An arginine on a loop of chorismate lyase from Rhodanobacter marks the site these designs address, a positive charge beside a run of leucine-rich surface. The binder is a helical miniprotein of 85 residues. All structures and outcomes here come from computer prediction, and none has been measured.

Target sequence: MFTPWWRQRRACCPQASGTAPCRRWLRIAPASLVAALPALDSVLYMPLAARGPELSALPRGLLAETPQLAPLLRVRWLMAVSVIAVDGPHEWIDGLDRTGQPCVRLHLLPDTDYLGWDRLLAGGEPAAAMPRTPHLQAVDAYPLRFHRRRLAGLDVLRGELAAGLSPLGRQLAGRIAYVHTGQRDRQFR

Starting binder: MKKITTEDVKNFLSDKMDYLESIFNESKEDLEEAIENAFDEFDEMDDEFRSNNGDSEEAKEVLRAISEAKYEFLQFALEVLAKKQ

Predicted structure:
């Protein structure tokens, strides 16, 4: 077994047999997602490329402090994935907009708060499995901590680059970023 | 009614920033209310524009301008509230 951090991790997919992925589909409101994100601590955030211009209005009363976080406000569905690969277990959450198009990925890191991760998923309502596997085209990958602040009755989602990732967390984040973007270490503002 | 242009969006942003500065010495509650109202107006502008326009490149440019103006105003509002405290 390759890393001790994954040995305590079973909430997303209680029992995987062999190497087949385990998927859970959840419905979630944007406000609920935004409220749950700060409890994750450090997590790898990947906004996904949109096919064509964004024409959907964002929910009122919720703001993203930077454009890179705006895709999180469009999420209406989650697909939680757990898979055991050659290099150990991997867990991520794909966020899908109201049309079913993937718009974000959150990838679990050793530095992620696993209770916060489980609470985020518990806040979703179980939904019917969709037979399609989304095609991922990440724009960037950011190891972030999320913060929520109140601004005059508005909820503002803020992200900051996660400082002090463990060596294993940095290695995993870098590997995932390379595979999914071909780009590294974009400046987060 | 005239079609909203990117220049109209920039002028709207400038007007909201100027107003917020003009009431800086009012209570923090008054500043917060003004900020909330400004974002409601940005969202109304976005909704109205989408309702009245298609998906031409010109329309996309205006929607992008509205989004950029909201981000700029948010940064300004955060700075104003930080100075108030």
């Amino acid at each position: 077994m390759f890393t001790p951090w994954w040995r305590q991790r079973r909430a997303c997919c209680p029992q995987a047999s062999g190497t087949a992925p385990c998927r859970r589909w959840l419905r979630i409101a944007p406000a609920s997602l935004v409220a749950a994100l700060p409890a994750l601590d450090s997590v790898l955030y990947m906004p996904l490329a949109a096919r064509g211009p964004e024409l959907s209005a964002l929910p009122r009363g919720l703001l993203a402090e930077t454009p890179q976080l705006a895709p999180l406000l469009r999420v209406r569905w989650l697909m939680a994935v757990s898979v055991i690969a050659v290099d150990g277990p991997h867990e991520w959450i794909d966020g899908l907009d109201r049309t079913g198009q993937p718009c974000v990925r959150l990838h679990l890191l050793p530095d992620t708060d696993y209770l916060g991760w489980d609470r985020l998923l518990a806040g979703g309502e179980p939904a019917a499995a969709m037979p399609r596997t989304p095609h991922l085209q990440a724009v960037d990958a950011y190891p972030l901590r999320f913060h929520r602040r109140r601004l005059a009755g508005l909820d503002v989602l803020r992200g900051e680059l996660a400082a002090g990732l463990s060596p294993l967390g940095r290695q995993l984040a870098g590997r995932i970023a390379y595979v999914h973007t071909g780009q590294r270490d974009r400046q987060f503002r | 009614m005239k079609k909203i242009t990117t220049e109209d969006v920039k002028n709207f942003l400038s007007d909201k920033m100027d107003y917020l500065e003009s009431i800086f010495n009012e209570s923090k509650e008054d500043l917060e209310e003004a900020i909330e109202n400004a974002f409601d107006e940005f969202d109304e502008m976005d909704d109205e524009f989408r309702s009245n326009n298609g998906d031409s490149e010109e329309a996309k440019e205006v929607l992008r301008a509205i989004s950029e103006a909201k981000y700029e105003f948010l940064q300004f509002a955060l700075e104003v509230l930080a100075k108030k405290q």

In the starting model, binder helix 2 brings D43, E44 and D47 up to target R60, and sets F39 against target L63 and L154. Binder helix 3 runs past target residues 63 to 67 and on toward R149 and L151. Mutations always refer to the binder. Each variant is built on, and compared with, the best design so far, called the reference.

## Variant 1: A82D

A82, late in helix 3, has no steady contact with the target. With aspartate there, the design comes out far behind in the prediction, and no reliable bound arrangement emerges. Contacts do not explain this, though aspartate is a poor helix former and may unsettle the binder itself.

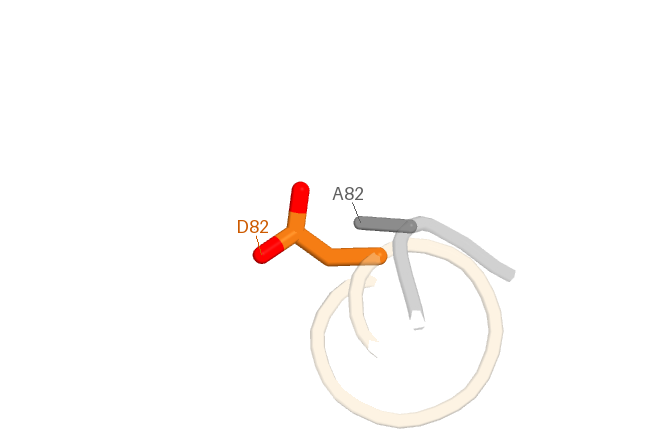
A82D laid onto the reference pose, with the old side chain gray and the new one orange; target residues, blue in close-ups, are too distant to be drawn here. Throughout, dashed lines are the polar contacts of just the one model drawn; the discussion ignores those that don't recur across predictions.

## Variant 2: S67L

S67 in helix 3 also lacks a lasting target contact. Predicted affinity is higher with leucine, and this variant becomes the reference. L67 only grazes target E54 and L58, while binder E36 gains packing against target L154. With so little direct contact, the benefit may come from a firmer helix or better seating of the binder.

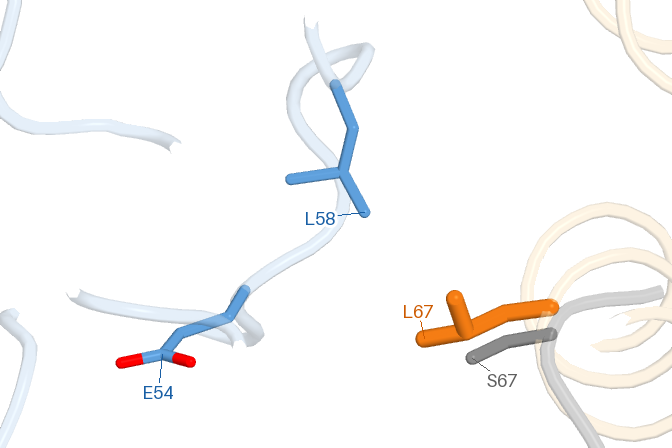
S67L with target E54 and L58.

## Variant 3: D43N

D43 in helix 2 rests against target R60. Computed binding goes down sharply on changing it to asparagine, and the model cannot place the binder with confidence. The two side chains are nearly the same shape, so the missing negative charge is the likely cause.

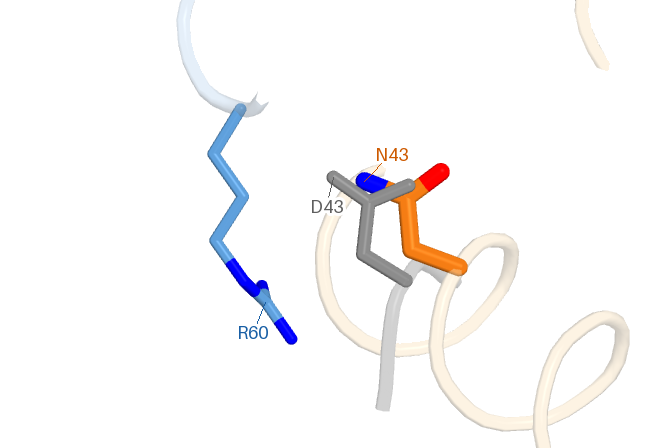
D43N with target R60.

## Variant 4: D43Q

Glutamine now replaces the same aspartate beside target R60. Predicted affinity is much lower. Q43 still lies against R60 and adds a hydrogen bond to the backbone of target L58, but a neutral amide apparently cannot stand in for the acid.

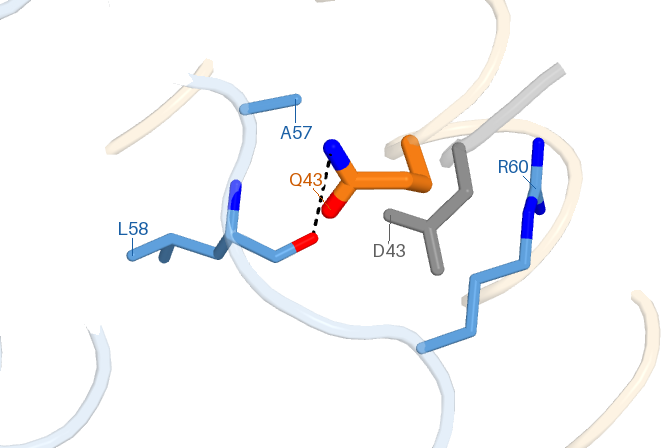
D43Q with target A57, L58 and R60.

## Variant 5: E32L

In the reference, E32 of helix 2 leans on target L151. The leucine variant falls behind in the prediction. L32 touches target L151 and A152, but binder I35 loses its own contact with L151. A more hydrophobic residue here may merely compete with its neighbor.

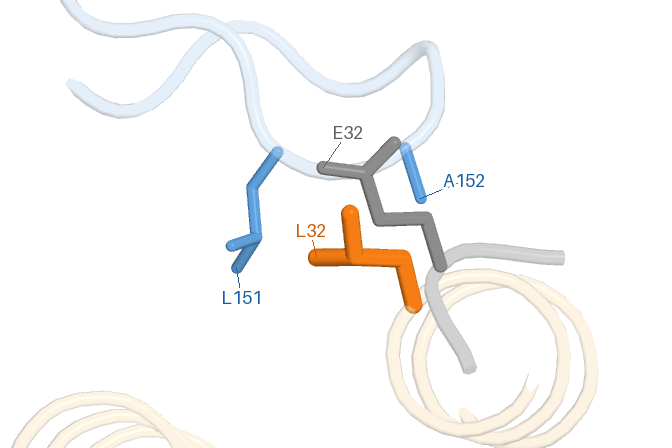
E32L with target L151 and A152.

## Variant 6: L78V

L78 in helix 3 sits against target E65 and R149. Shortening it to valine sends computed binding far down. V78 meets target L151 instead, and the surroundings shift: binder Q75 loses its hydrogen bond to the target E65 backbone, I35 moves from target L151 to A152, and E36 leaves target L154. The shorter, β-branched side chain probably seats helix 3 differently.

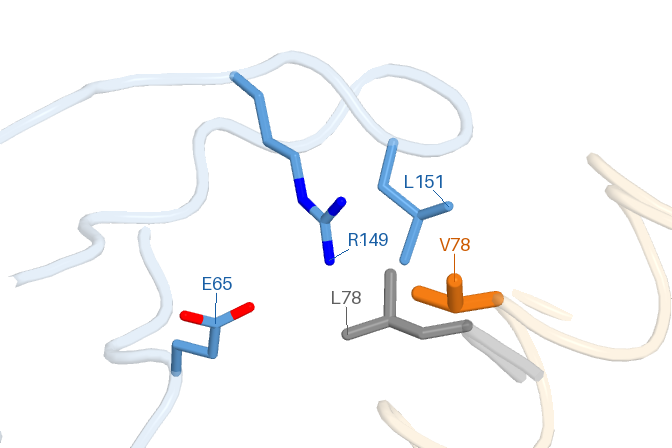
L78V with target E65, R149 and L151.

## Variant 7: E32S

This mutation trims E32, which contacts target L151, to serine. Predicted affinity drops. S32 touches only target A152, and binder E36 comes away from target L154. Since leucine also falls short, glutamate's combination of reach and polarity may be what suits this position.

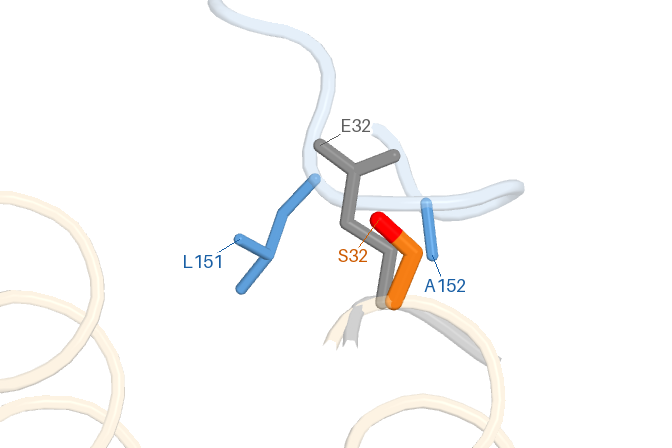
E32S with target L151 and A152.

## Variant 8: F39L/E44L

Both positions are in helix 2, where F39 covers target L63 and L154 and E44 just brushes target R60. The pair finishes far behind in the prediction, without a dependable docked structure. Losing the aromatic ring could leave a hydrophobic gap, and losing the acid could weaken attraction to R60, but the two effects cannot be separated.

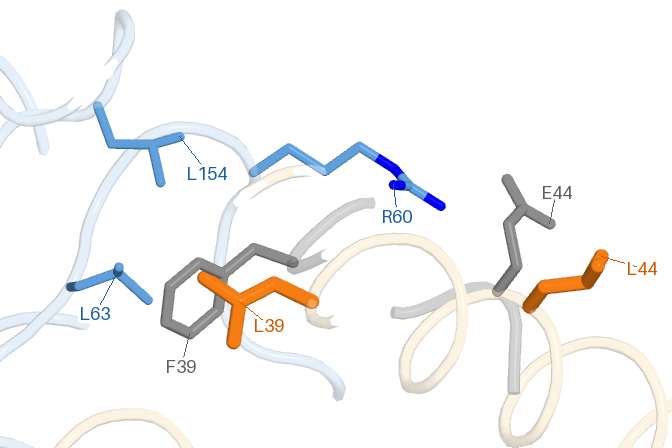
F39L/E44L with target R60, L63 and L154.

## Variant 9: K60Q/Y71F

In helix 3, binder K60 touches target L55, and Y71 lies over target T66 and P67. The double mutant comes out ahead in the prediction and is the new reference. Q60 now reaches target P53 as well as L55, and F71 spans target A64, E65, T66 and P67. Dropping the hydroxyl may let the ring settle closer, and dropping the lysine charge may suit a nonpolar patch. Neither mutation is tested alone, so the credit stays with the pair.

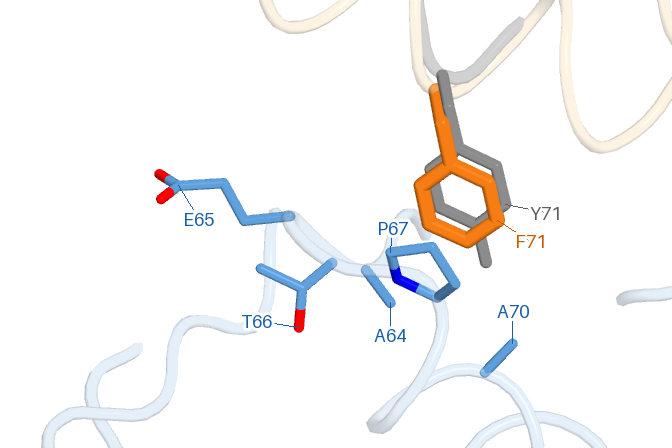
Y71F with target A64, E65, T66, P67 and A70.

## Variant 10: L78Y

L78, which contacts target E65 in this reference, becomes tyrosine. Computed binding goes down steeply, and the binder's placement becomes uncertain. Together with the valine result, this suggests a space that suits leucine's shape and accepts neither a short branch nor a large ring.

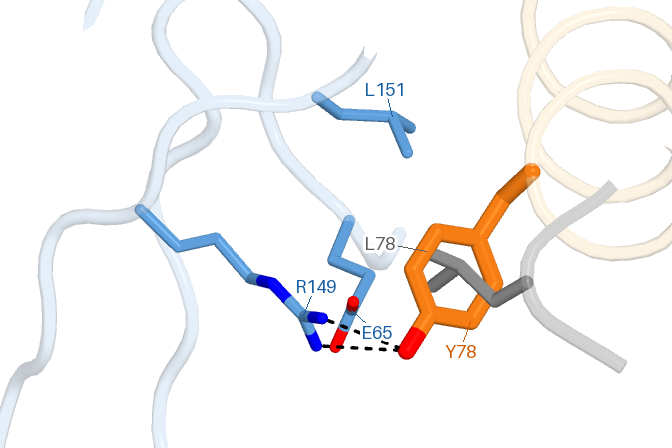
L78Y with target E65, R149 and L151.

## Variant 11: R50D

R50 in helix 2 hydrogen-bonds to the backbone of target L55 and rests on target A57. Reversing its charge gives a much lower predicted affinity. D50 forms a salt bridge with target R98, and binder Q60 takes up a hydrogen bond to the L55 backbone. Binder D46 and D55 also gain contacts, but E32 and E36 lose their packing on target L151 and L154. The new interactions seem to come with a shift that loosens the other end of the interface.

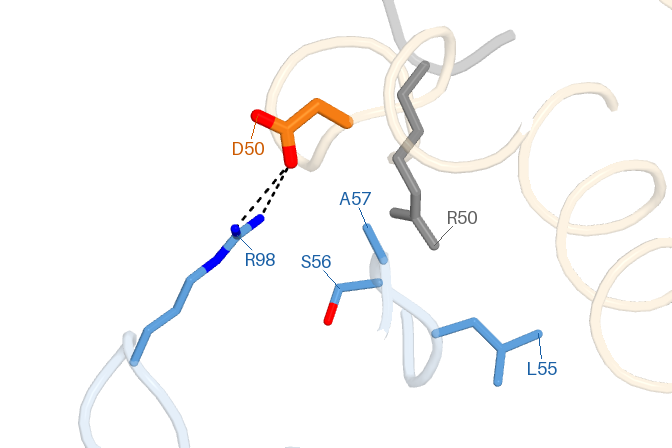
R50D with target L55, S56, A57 and R98.

## Variant 12: E44Y/L78I

Here E44 starts with a salt bridge to target R60, and L78 with a contact to target E65. The combination ends up behind in the prediction. Y44 hardly reaches R60, while I78 keeps E65 and adds target L151. Binder D43 loses its packing on R60, as do E32 on target L151 and E36 on target L154. The lost salt bridge, isoleucine's β-branch or both could be responsible.

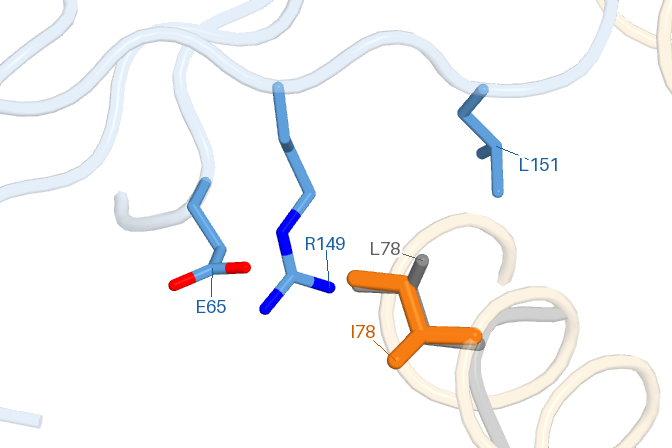
L78I with target E65, R149 and L151.

## Variant 13: D43R

D43, still lying against target R60, is changed to arginine. Computed binding falls by a wide margin. R43 hydrogen-bonds to the target L58 backbone but puts a positive charge next to R60, and binder E32 loses target L151. Repulsion probably contributes, although all three substitutions at this position share one feature, the removal of the acid.

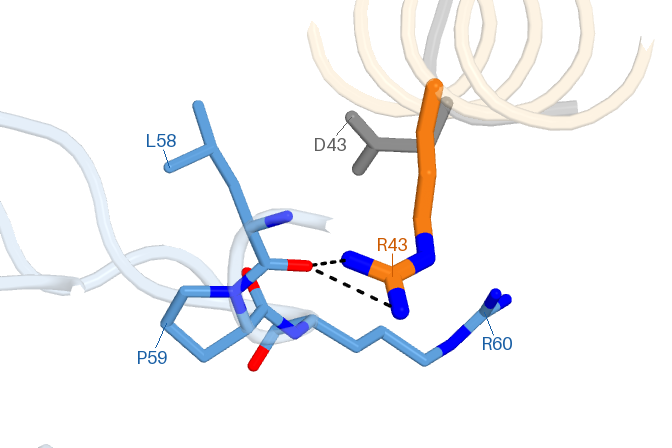
D43R with target L58, P59 and R60.

## Variant 14: D47N/R50N

D47 in helix 2 forms a salt bridge with target R60, and R50 holds the target loop at L55 and A57. With both turned to asparagine, predicted affinity is far lower. N47 makes only a glancing contact with R60, and N50 with target S56, while binder E32 slips from target L151 to A152. Two polar anchors disappear together, and the share due to each is unknown.

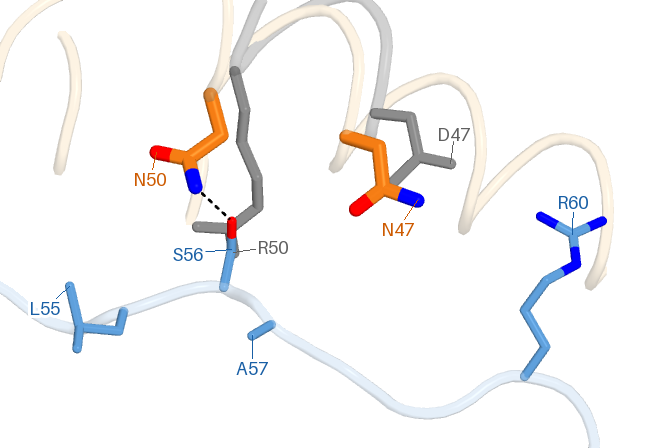
D47N/R50N with target L55, S56, A57 and R60.

## Variant 15: E44D

This mutation shortens E44, a salt-bridge partner of target R60, by one carbon. Computed binding goes up, and the variant takes over as the reference. D44 keeps the salt bridge, and the binder D43 backbone gains a hydrogen bond to R60. Binder E36 adds packing on target G153, and L78 on target R149. The shorter acid plausibly draws the arginine closer to helix 2.

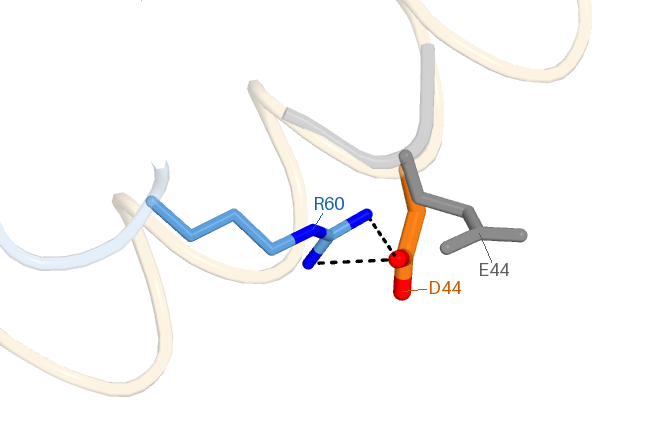
E44D with target R60.

## Variant 16: D40N

D40 in helix 2 lies at the very edge of contact with target R60. Predicted affinity is essentially unchanged with asparagine, so the reference keeps D40. N40 is just as peripheral. Unlike position 43, this one seems too loosely engaged for its charge to matter much.

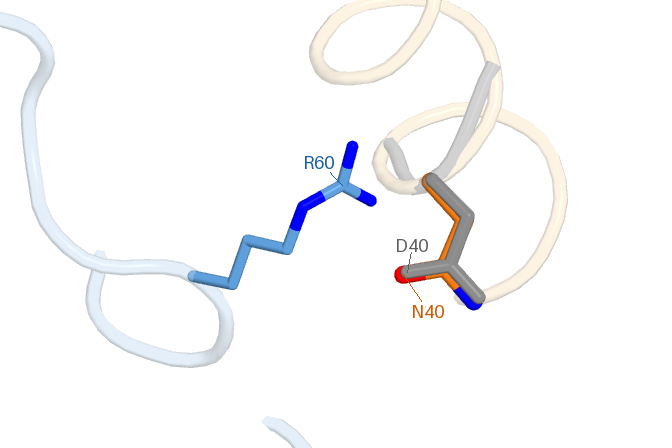
D40N with target R60.

## Variant 17: E32W

Tryptophan replaces E32 where it meets target L151. The variant lands far behind in the prediction, and no trustworthy complex is found. The large ring may crowd the target around L151 and A152, and like leucine and serine it gives up the acid.

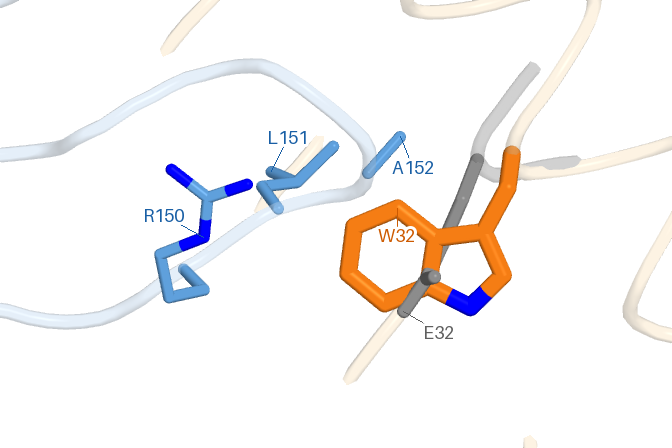
E32W laid onto the reference pose, with target R150, L151 and A152.

## The resulting design

The best design is variant 15, which carries E44D/K60Q/S67L/Y71F. It comes out far ahead of the starting binder in the prediction, with a confidently modelled interface.

Final binder: MKKITTEDVKNFLSDKMDYLESIFNESKEDLEEAIENAFDEFDDMDDEFRSNNGDSEEAQEVLRAILEAKFEFLQFALEVLAKKQ

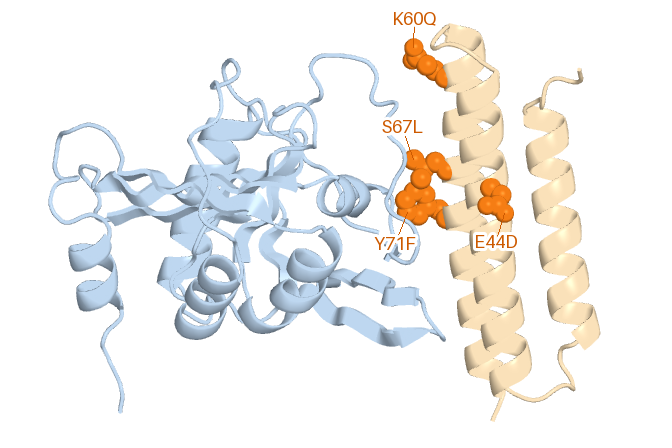
The whole final complex, with the target pale blue, the binder pale orange and the side chains that differ from the start as orange spheres.

The predictions favor a cluster of short acids around target R60, at binder positions 43, 44 and 47. Position 43 accepts none of the neutral or positive replacements tried, and aspartate is preferred to glutamate at 44. The case for D47 rests on its salt bridge and one double mutant, while the charge at 40 appears dispensable. Beside this cluster, the long side chain of binder R50 reaches the target L55 backbone, and both variants that shorten it fare poorly.

Across the nonpolar surface, the models favor well-fitted side chains: leucine at binder 78, leucine at 67, and phenylalanine at 71 in company with glutamine at 60. Binder F39 covers target L63 and L154, though it is only mutated as part of a pair. Binder I35, E36, L74, Q75 and L81 complete the interface but are not varied. Glutamate remains the preferred residue at 32.

The changes to avoid are removing the acid at binder 43, putting valine or tyrosine at 78, adding hydrophobic bulk at 32, and placing aspartate at 50 or 82. A new hydrogen bond or salt bridge does not by itself raise predicted affinity, especially when it costs a charge beside target R60 or packing around target L151 and L154.